Substitutions in a nanobody designed against a Luteitalea four helix bundle protein

The target is a four helix bundle protein from Luteitalea: MSTQPRDLTERSLQFSRDLLLFIEREQERRVFPPRLLDQLMRAGTSIGAQNAEADSAISRKHLLSLRARALQEATETQYWLKVLASADRSDSAESIQKLTGQASELVAILTTCVKRLRGQ

The starting nanobody, numbered sequentially rather than by an antibody scheme: QVQLQESGGGLVQAGGSLRLSCAASGSVSFIEGAGWYRQAPGKQRELVAHSLGPALINYADSVKGRFTISRDNAKNTVYLQMNSLKPEDTAVYYCNAFVVLGSGSGRDYWGQGTQVTVSS

Predicted structure:
Amino acid sequence: MSTQPRDLTERSLQFSRDLLLFIEREQERRVFPPRLLDQLMRAGTSIGAQNAEADSAISRKHLLSLRARALQEATETQYWLKVLASADRSDSAESIQKLTGQASELVAILTTCVKRLRGQ
Amino acid sequence: QVQLQESGGGLVQAGGSLRLSCAASGSVSFIEGAGWYRQAPGKQRELVAHSLGPALINYADSVKGRFTISRDNAKNTVYLQMNSLKPEDTAVYYCNAFVVLGSGSGRDYWGQGTQVTVSS
Repeated sequence: MSTQPRDLTERSLQFSRDLLLFIEREQERRVFPPRLLDQLMRAGTSIGAQNAEADSAISRKHLLSLRARALQEATETQYWLKVLASADRSDSAESIQKLTGQASELVAILTTCVKRLRGQ
Repeated sequence: QVQLQESGGGLVQAGGSLRLSCAASGSVSFIEGAGWYRQAPGKQRELVAHSLGPALINYADSVKGRFTISRDNAKNTVYLQMNSLKPEDTAVYYCNAFVVLGSGSGRDYWGQGTQVTVSS
């Protein structure tokens, strides 16, 4: 029963799983436009894809570029979740709030990762 | 609050080995990056080894082939295996780590240092 992510890739994978479950439920409910959910899904799952690729980076420059891309995707995810929150007319508010918290945590972690890799 | 605690230092004969440990305690989710530094009397602190990612590990030229950095994320612990020790390796060894907290933010921490003394 592993409940704690042990690295950034595991943490962003857990976010991706939570996001996909949320999107599947929202697609069935038809409250939000499908294209909006597609944008959220792409951005949200890309955070982990970039972090997974970073696990094999062999230069500081390449690692920095991948963490910076992950940060961009996390920031975009934050924005799409804000859009959903502003338009929510269903029982989705708690789920959106949880995902927003998770996305904001990823933004904070990745911001510090990027700063550290730049020497700041 | 998070603390880094070094252990495993001591007095050893030239040619011998030591294994340093650095355990992160407190509200720790995981260690994202880590390094070992050393400072001999009258000298500036210098990088010995750092792990910026799973595939991105760098060593100072003076220790390549003799020292190995590793970590156990389940124990939130970073290691420095030091083999074929020389009198010029005598220094206080410091652990540095970028720690992701239970709250989701990341911060850099330093240990208090552990003395390694290599007799000829």

All structures and binding outcomes described here are computed predictions, and none has been measured.

1. Q: What does Asn96Tyr do in the binder's CDR3? A: It is predicted to be deleterious. Tyrosine hydrogen bonds to target Arg116 just as asparagine does, while binder Phe98 loses contact with target Cys113. The larger ring seems to disturb a neighbor without adding anything of its own. The starting design remains the parent sequence, the best so far and the basis for the next trial.

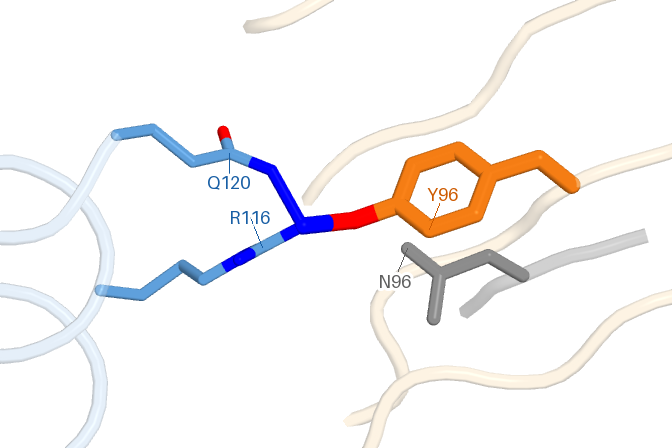
Asn96Tyr beside target Arg116 and Gln120, with the old side chain gray, the new one orange and target residues blue. The close-ups each come from a single predicted structure, whose polar contacts are dashed; the description keeps to bonds found in a majority of the models.

2. Q: How does Pro54Gly fare in CDR2? A: It gives a predicted gain and enters the parent sequence. Proline rests against target Asp55, which glycine only grazes, and the binder shifts. Binder Phe30 trades target Arg6 for Cys113, binder Leu52 reaches target Leu63, and binder Phe98 leaves Cys113. The backbone of binder Ala74 replaces Asn73 in hydrogen bonding to target Arg6. Removing the rigid proline may let the loops settle better against the helices.

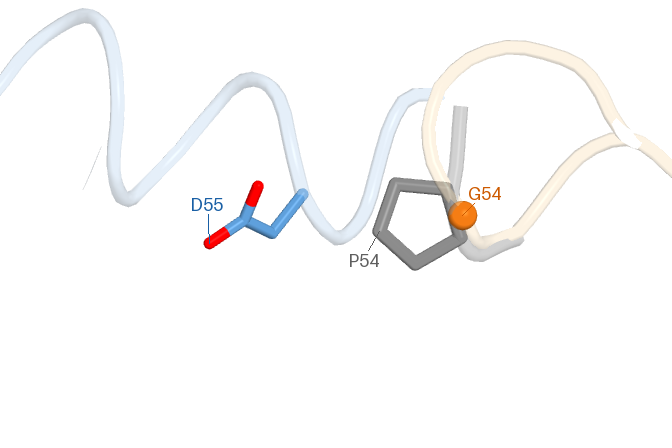
Pro54Gly beside target Asp55.

3. Q: What follows from Gly106His in CDR3? A: A large predicted loss, so glycine stays. Gly106 lies at the edge of contact with target Thr112, and with histidine the binder cannot be placed reliably. There are no new contacts to interpret, though the loop may need glycine's small size or backbone freedom.

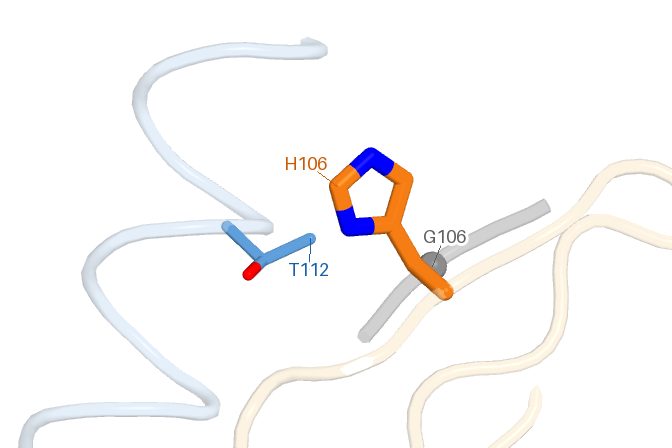
Gly106His with target Thr112.

4. Q: What if Phe98Glu puts an acid in CDR3? A: This is predicted to be deleterious. Phenylalanine lies against target Thr112 and Arg116, whereas glutamate only brushes the arginine and forms no salt bridge. Elsewhere the changes are mixed: the backbone of binder Gly106 bonds to target Arg116, but binder Leu56 leaves target Leu63. An opposite charge apparently cannot replace the ring's broad surface.

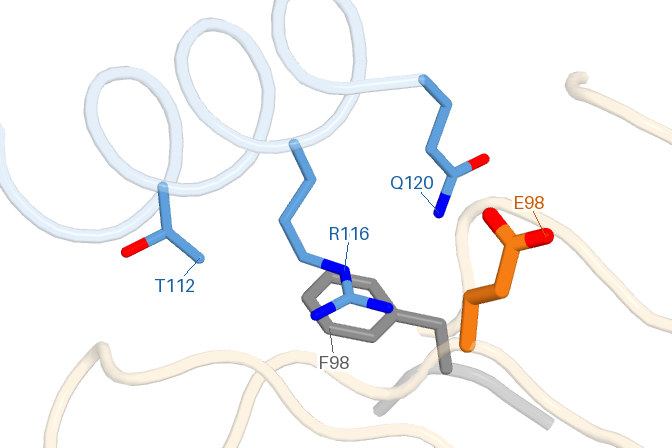
Phe98Glu near target Thr112, Arg116 and Gln120.

5. Q: What comes of making Leu101Phe and Gly102Ser together in CDR3? A: The pair is predicted to be beneficial, and both are carried forward. Residue 101 scarcely meets target Ile109 in either form. Where Gly102 only skims the helix, serine hydrogen bonds to target Arg11 and sits against Glu105, although binder Ala74 loses its bond to target Arg6. Serine shows the clearer change in contacts, but the trial cannot divide the credit.

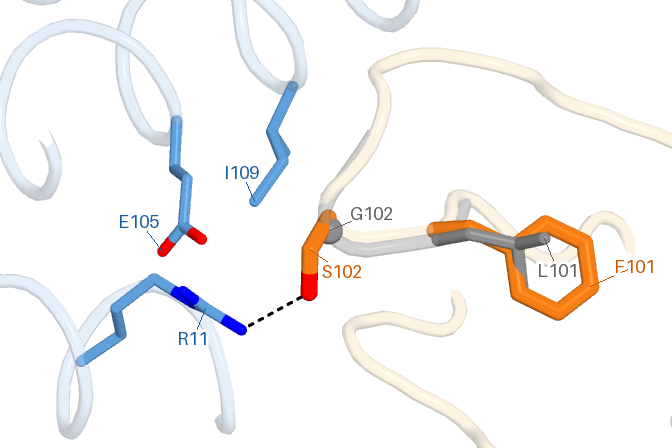
Leu101Phe and Gly102Ser with target Arg11, Glu105 and Ile109.

6. Q: In this background, what is the effect of Gly54Pro? A: A predicted loss. Proline regains its contact with target Asp55, and binder Glu32 reaches target Cys113. However, binder Phe30 leaves that cysteine and binder Leu52 leaves target Leu117. Together with trial 2, this suggests that position 54 matters more for how it seats other residues than for what it touches.

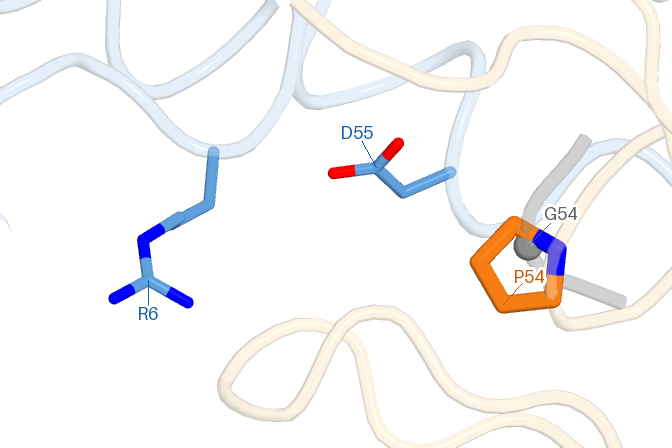
Gly54Pro with target Arg6 and Asp55.

7. Q: What happens when Ala55Ser adds a hydroxyl to CDR2? A: The substitution is predicted to be neutral, and the parent sequence keeps alanine. Contact with target Ser56 gives way to a hydrogen bond with the backbone of target Ala57. The exchange may be even because a hydroxyl must give up water to make such a bond.

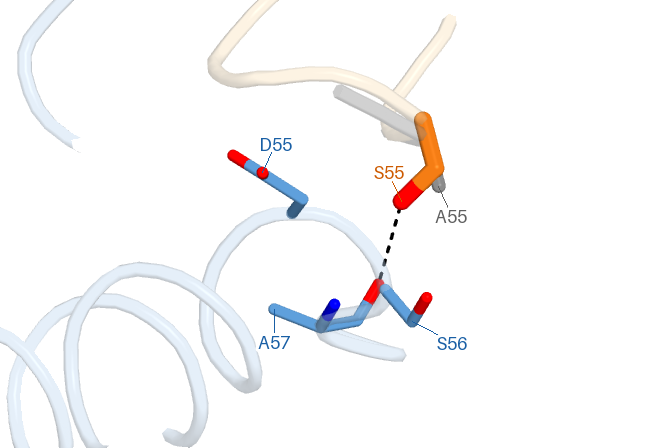
Ala55Ser beside target Asp55, Ser56 and Ala57.

8. Q: How does CDR3 respond to Gly104Tyr? A: The predicted loss is large. Tyrosine keeps glycine's backbone hydrogen bond to target Thr112, adds a bond to Glu105, and spreads over Glu105, Ala108 and Ile109. Meanwhile binder Val100 loses target Ile109 and Thr112, and binder Ser102 loses its bond to target Arg11. The ring probably makes its contacts at the expense of more useful ones.

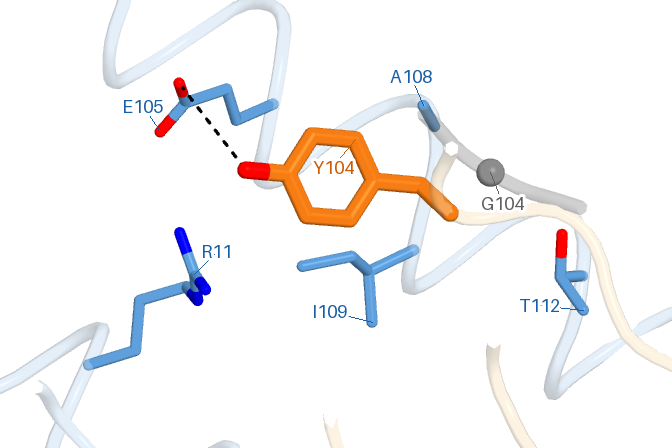
Gly104Tyr among target Arg11, Glu105, Ala108, Ile109 and Thr112.

9. Q: One position along, what does Ser105Gly do? A: It is predicted to be beneficial and joins the parent sequence. Serine hardly reaches target Thr112, whereas glycine hydrogen bonds to it through the backbone. Binder Gly104 gives up its own bond to that threonine, and binder Ser102 its bond to target Arg11. Glycine may allow a less strained approach to the helix, which would explain a gain despite the lost bonds.

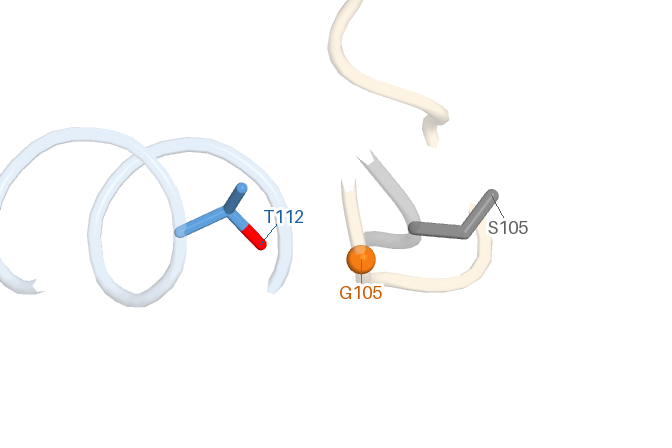
Ser105Gly beside target Thr112.

10. Q: What if Phe98Ile exchanges the aromatic ring for a branched aliphatic side chain? A: It is predicted to be strongly deleterious. Isoleucine keeps target Thr112 and Arg116 and adds Cys113, but the binder moves. Its Phe30 leaves target Cys113 for Arg6 and Asp7, while its Leu52 and Ala55 lose target Leu63 and Ser56, respectively. Since glutamate also gives a loss here, the ring's shape may help set the binder's orientation.

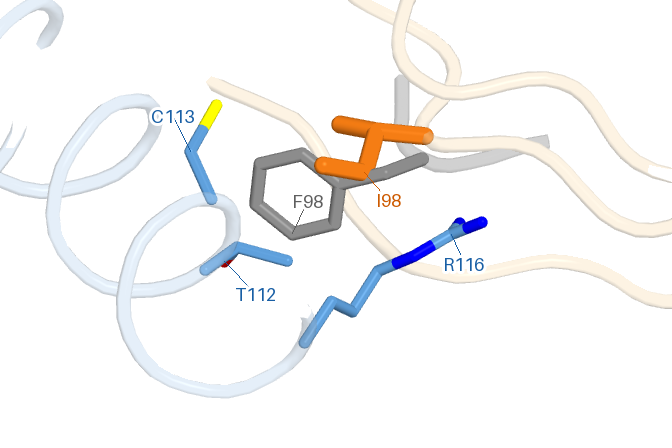
Phe98Ile with target Thr112, Cys113 and Arg116, the old binder superimposed on the new pose.

11. Q: How does Leu52Ile, a swap between isomers in CDR2, turn out? A: It brings a large predicted loss. Leucine nestles against target Leu63 and Leu117, while isoleucine only grazes these and Arg60. Binder Asn76, in the framework, also loses target Arg6. Moving the branch closer to the backbone seems to spoil the fit to this nonpolar patch.

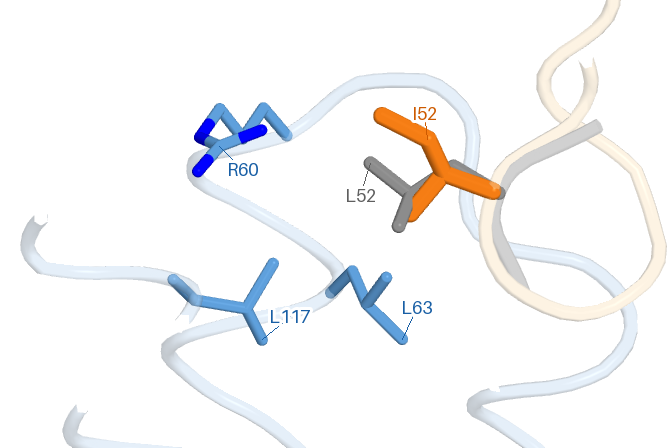
Leu52Ile facing target Arg60, Leu63 and Leu117.

12. Q: What does Ala55Ser do now that the parent sequence carries Gly105? A: Again there is no predicted change, and alanine stays. Serine hydrogen bonds to the backbones of target Asp55 and Ala57, in place of alanine's contact with Ser56. This target loop appears to accept either small side chain.

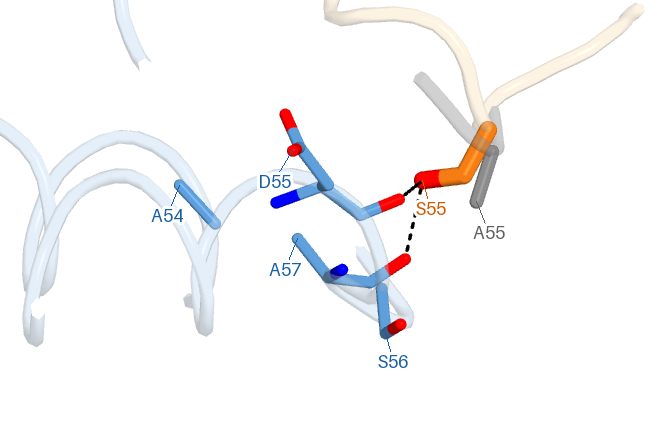
Ala55Ser with target Ala54, Asp55, Ser56 and Ala57.

13. Q: What is the result of Leu52Phe? A: It is predicted to be deleterious. The ring retains leucine's partners, target Leu63 and Leu117, and adds Arg60. Binder Phe30 gains target Asp7 and binder Ser102 bonds to target Arg11, but binder Ala55 and Asn76 lose target Ser56 and Arg6. The extra bulk may reach the patch while unsettling the fit around it.

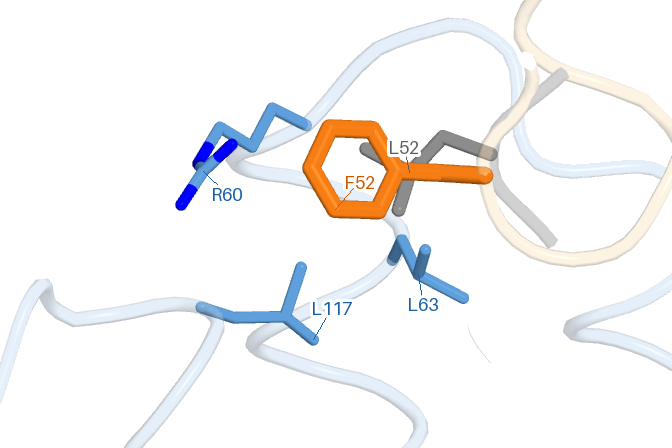
Leu52Phe facing target Arg60, Leu63 and Leu117.

14. Q: And Gly53Tyr, next door in CDR2? A: The outcome is a predicted loss. Glycine makes only glancing contact with target Leu63, while tyrosine leans on target Arg67. In exchange, binder Leu52, Ala55 and Asn76 part from target Leu117, Ser56 and Arg6, respectively. As in trial 8, a ring replacing glycine seems to displace existing contacts.

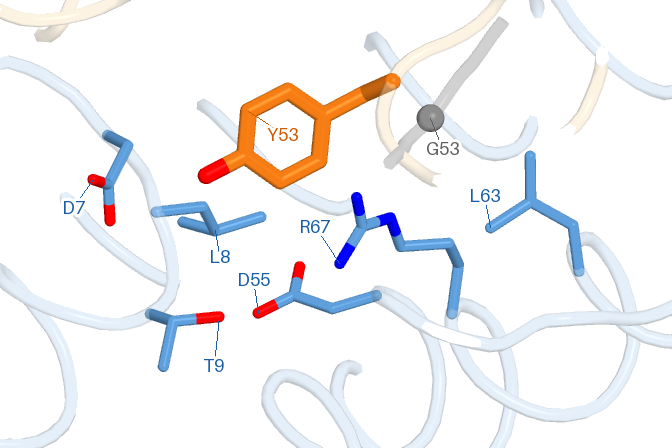
Gly53Tyr with target residues including Leu8, Asp55, Leu63 and Arg67.

15. Q: What do Phe101Asp and Gly104Glu do together in CDR3? A: They are predicted to be deleterious. The original residues lightly touch the target, Phe101 at Ile109 and Gly104 at Ala108 and Thr112, and neither acid finds a lasting partner. Binder Ser29 and Ser102 gain target Ile109, but binder Gly105 loses its backbone bond to Thr112. Repulsion near target Glu105 or an altered loop shape could contribute, and neither substitution can be blamed alone.

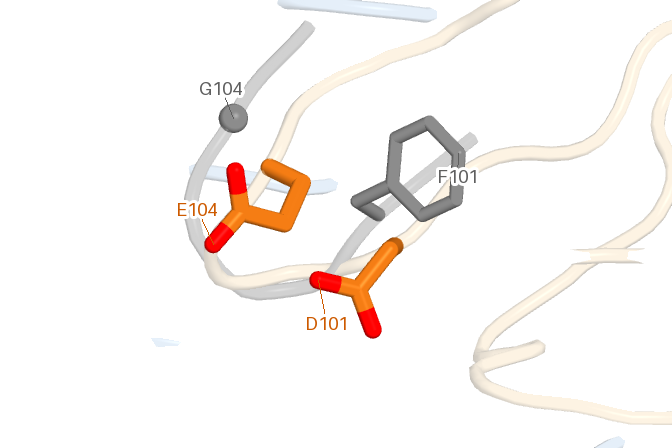
Phe101Asp and Gly104Glu, the old binder superimposed on the new pose, with no target residue near enough to draw.

16. Q: How does Ala55Tyr fare in CDR2? A: It yields a predicted loss. Tyrosine lies against target Asp55 instead of Ser56, and binder Leu56 gains target Ala57. These contacts do not explain the result, although the neutral serine trials suggest that small side chains suit this position better.

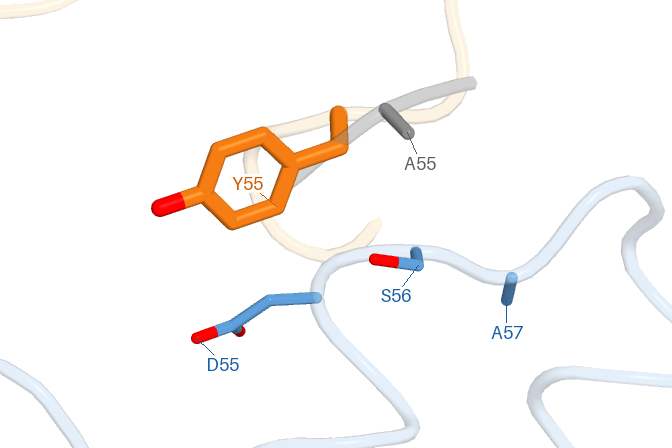
Ala55Tyr beside target Asp55, Ser56 and Ala57.

17. Q: What happens when Glu32Leu in CDR1 accompanies Gly106His in CDR3? A: The pair is predicted to be strongly deleterious. In the parent sequence, Glu32 forms a salt bridge with target Arg67 and Gly106 skims target Thr112. The variant has no dependable placement on the target. Leucine cannot make that bridge, but Gly106His alone gives a large loss in trial 3, so the cost of Glu32Leu is unknown.

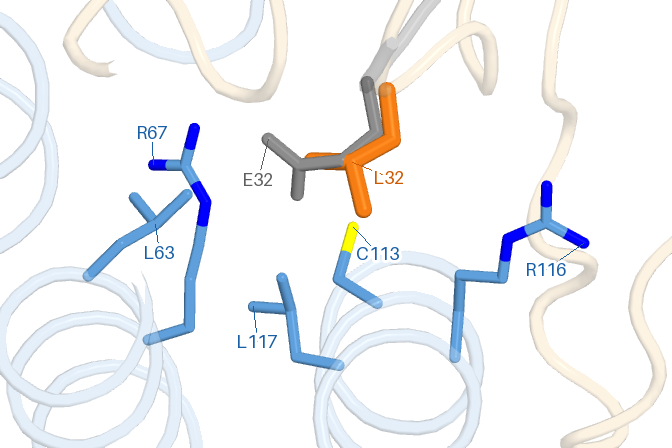
Glu32Leu with target Leu63, Arg67, Cys113, Arg116 and Leu117, the variant superimposed on the earlier design's pose.

18. Q: What does Gly33Glu do in CDR1? A: It produces a predicted gain and becomes part of the parent sequence. Glycine has no consistent target partner, whereas glutamate forms a salt bridge with target Arg116. Binder Phe30 also gains contact with target Arg67. Unlike the glutamate in trial 4, this one pairs with the arginine while leaving binder Phe98 in place, which plausibly accounts for the difference.

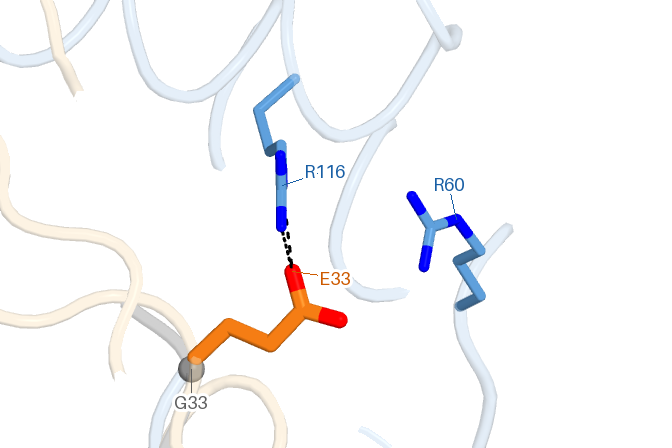
Gly33Glu with target Arg60 and Arg116.

19. Q: What comes of Val28Ala in CDR1 together with Leu52Val in CDR2? A: The pair is predicted to be neutral and is not carried forward. Position 28 loses a faint contact with target Arg6, and Val52 only brushes target Arg60, Leu63 and Leu117, against which leucine fits closely. Binder Phe30 also leaves target Arg67. However, binder Glu33 adds a salt bridge to target Arg60, which binder Leu56 now touches too. These gains may offset the smaller side chain, though valine's own effect is not isolated.

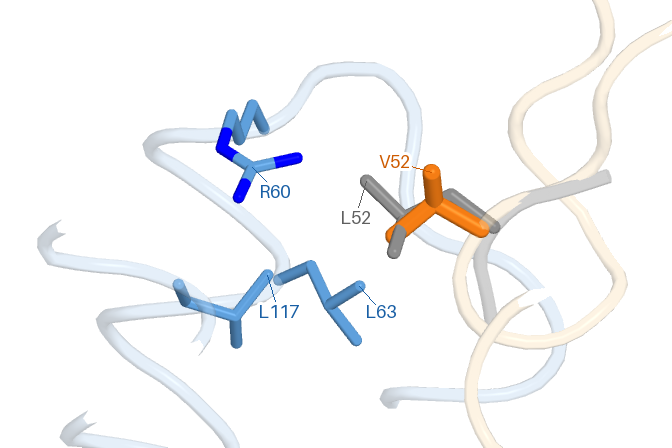
Leu52Val facing target Arg60, Leu63 and Leu117.

The best design overall comes from trial 18 and shows a large predicted gain over the start, with a confidently modelled interface. It carries Gly33Glu, Pro54Gly, Leu101Phe, Gly102Ser and Ser105Gly.

Its sequence is: QVQLQESGGGLVQAGGSLRLSCAASGSVSFIEEAGWYRQAPGKQRELVAHSLGGALINYADSVKGRFTISRDNAKNTVYLQMNSLKPEDTAVYYCNAFVVFSSGGGRDYWGQGTQVTVSS

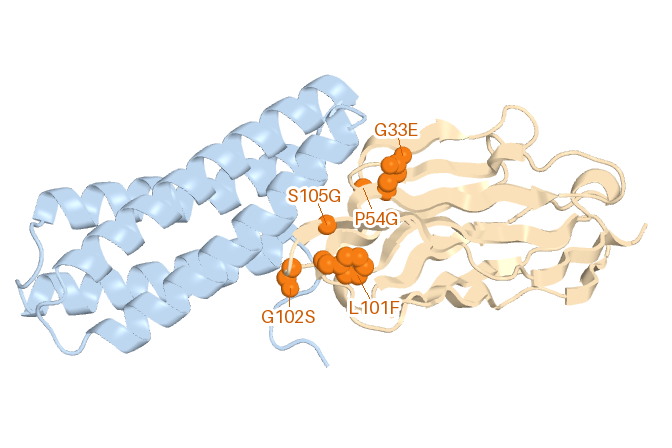
The final complex, with the target pale blue, the binder pale orange and the side chains that differ from the start as orange spheres.

The predictions favor a binder that meets this target's arginines with well-placed acids and covers the neighboring helix surfaces with nonpolar side chains. Binder Glu32 pairs with target Arg67, and binder Glu33 and Asp108 with target Arg116. Phenylalanine is preferred at binder position 98, against target Thr112 and Arg116. Leucine is preferred to isoleucine or phenylalanine at 52, against target Arg60, Leu63 and Leu117, although valine is tolerated alongside binder Ala28 and Glu33. Binder Phe30, Leu56 and Val100 supply further nonpolar contact, but no trial varies them.

Around these binder residues, the predictions favor small side chains: glycine at 53, 54 and 104 through 106, alanine or serine at 55, and Ser102 in combination with Phe101. They disfavor proline at 54, bulky rings at 53, 55, 96, 104 and 106, and acids at 98 or at 101 and 104 together. New contacts made by a larger side chain are best weighed against the existing ones it displaces.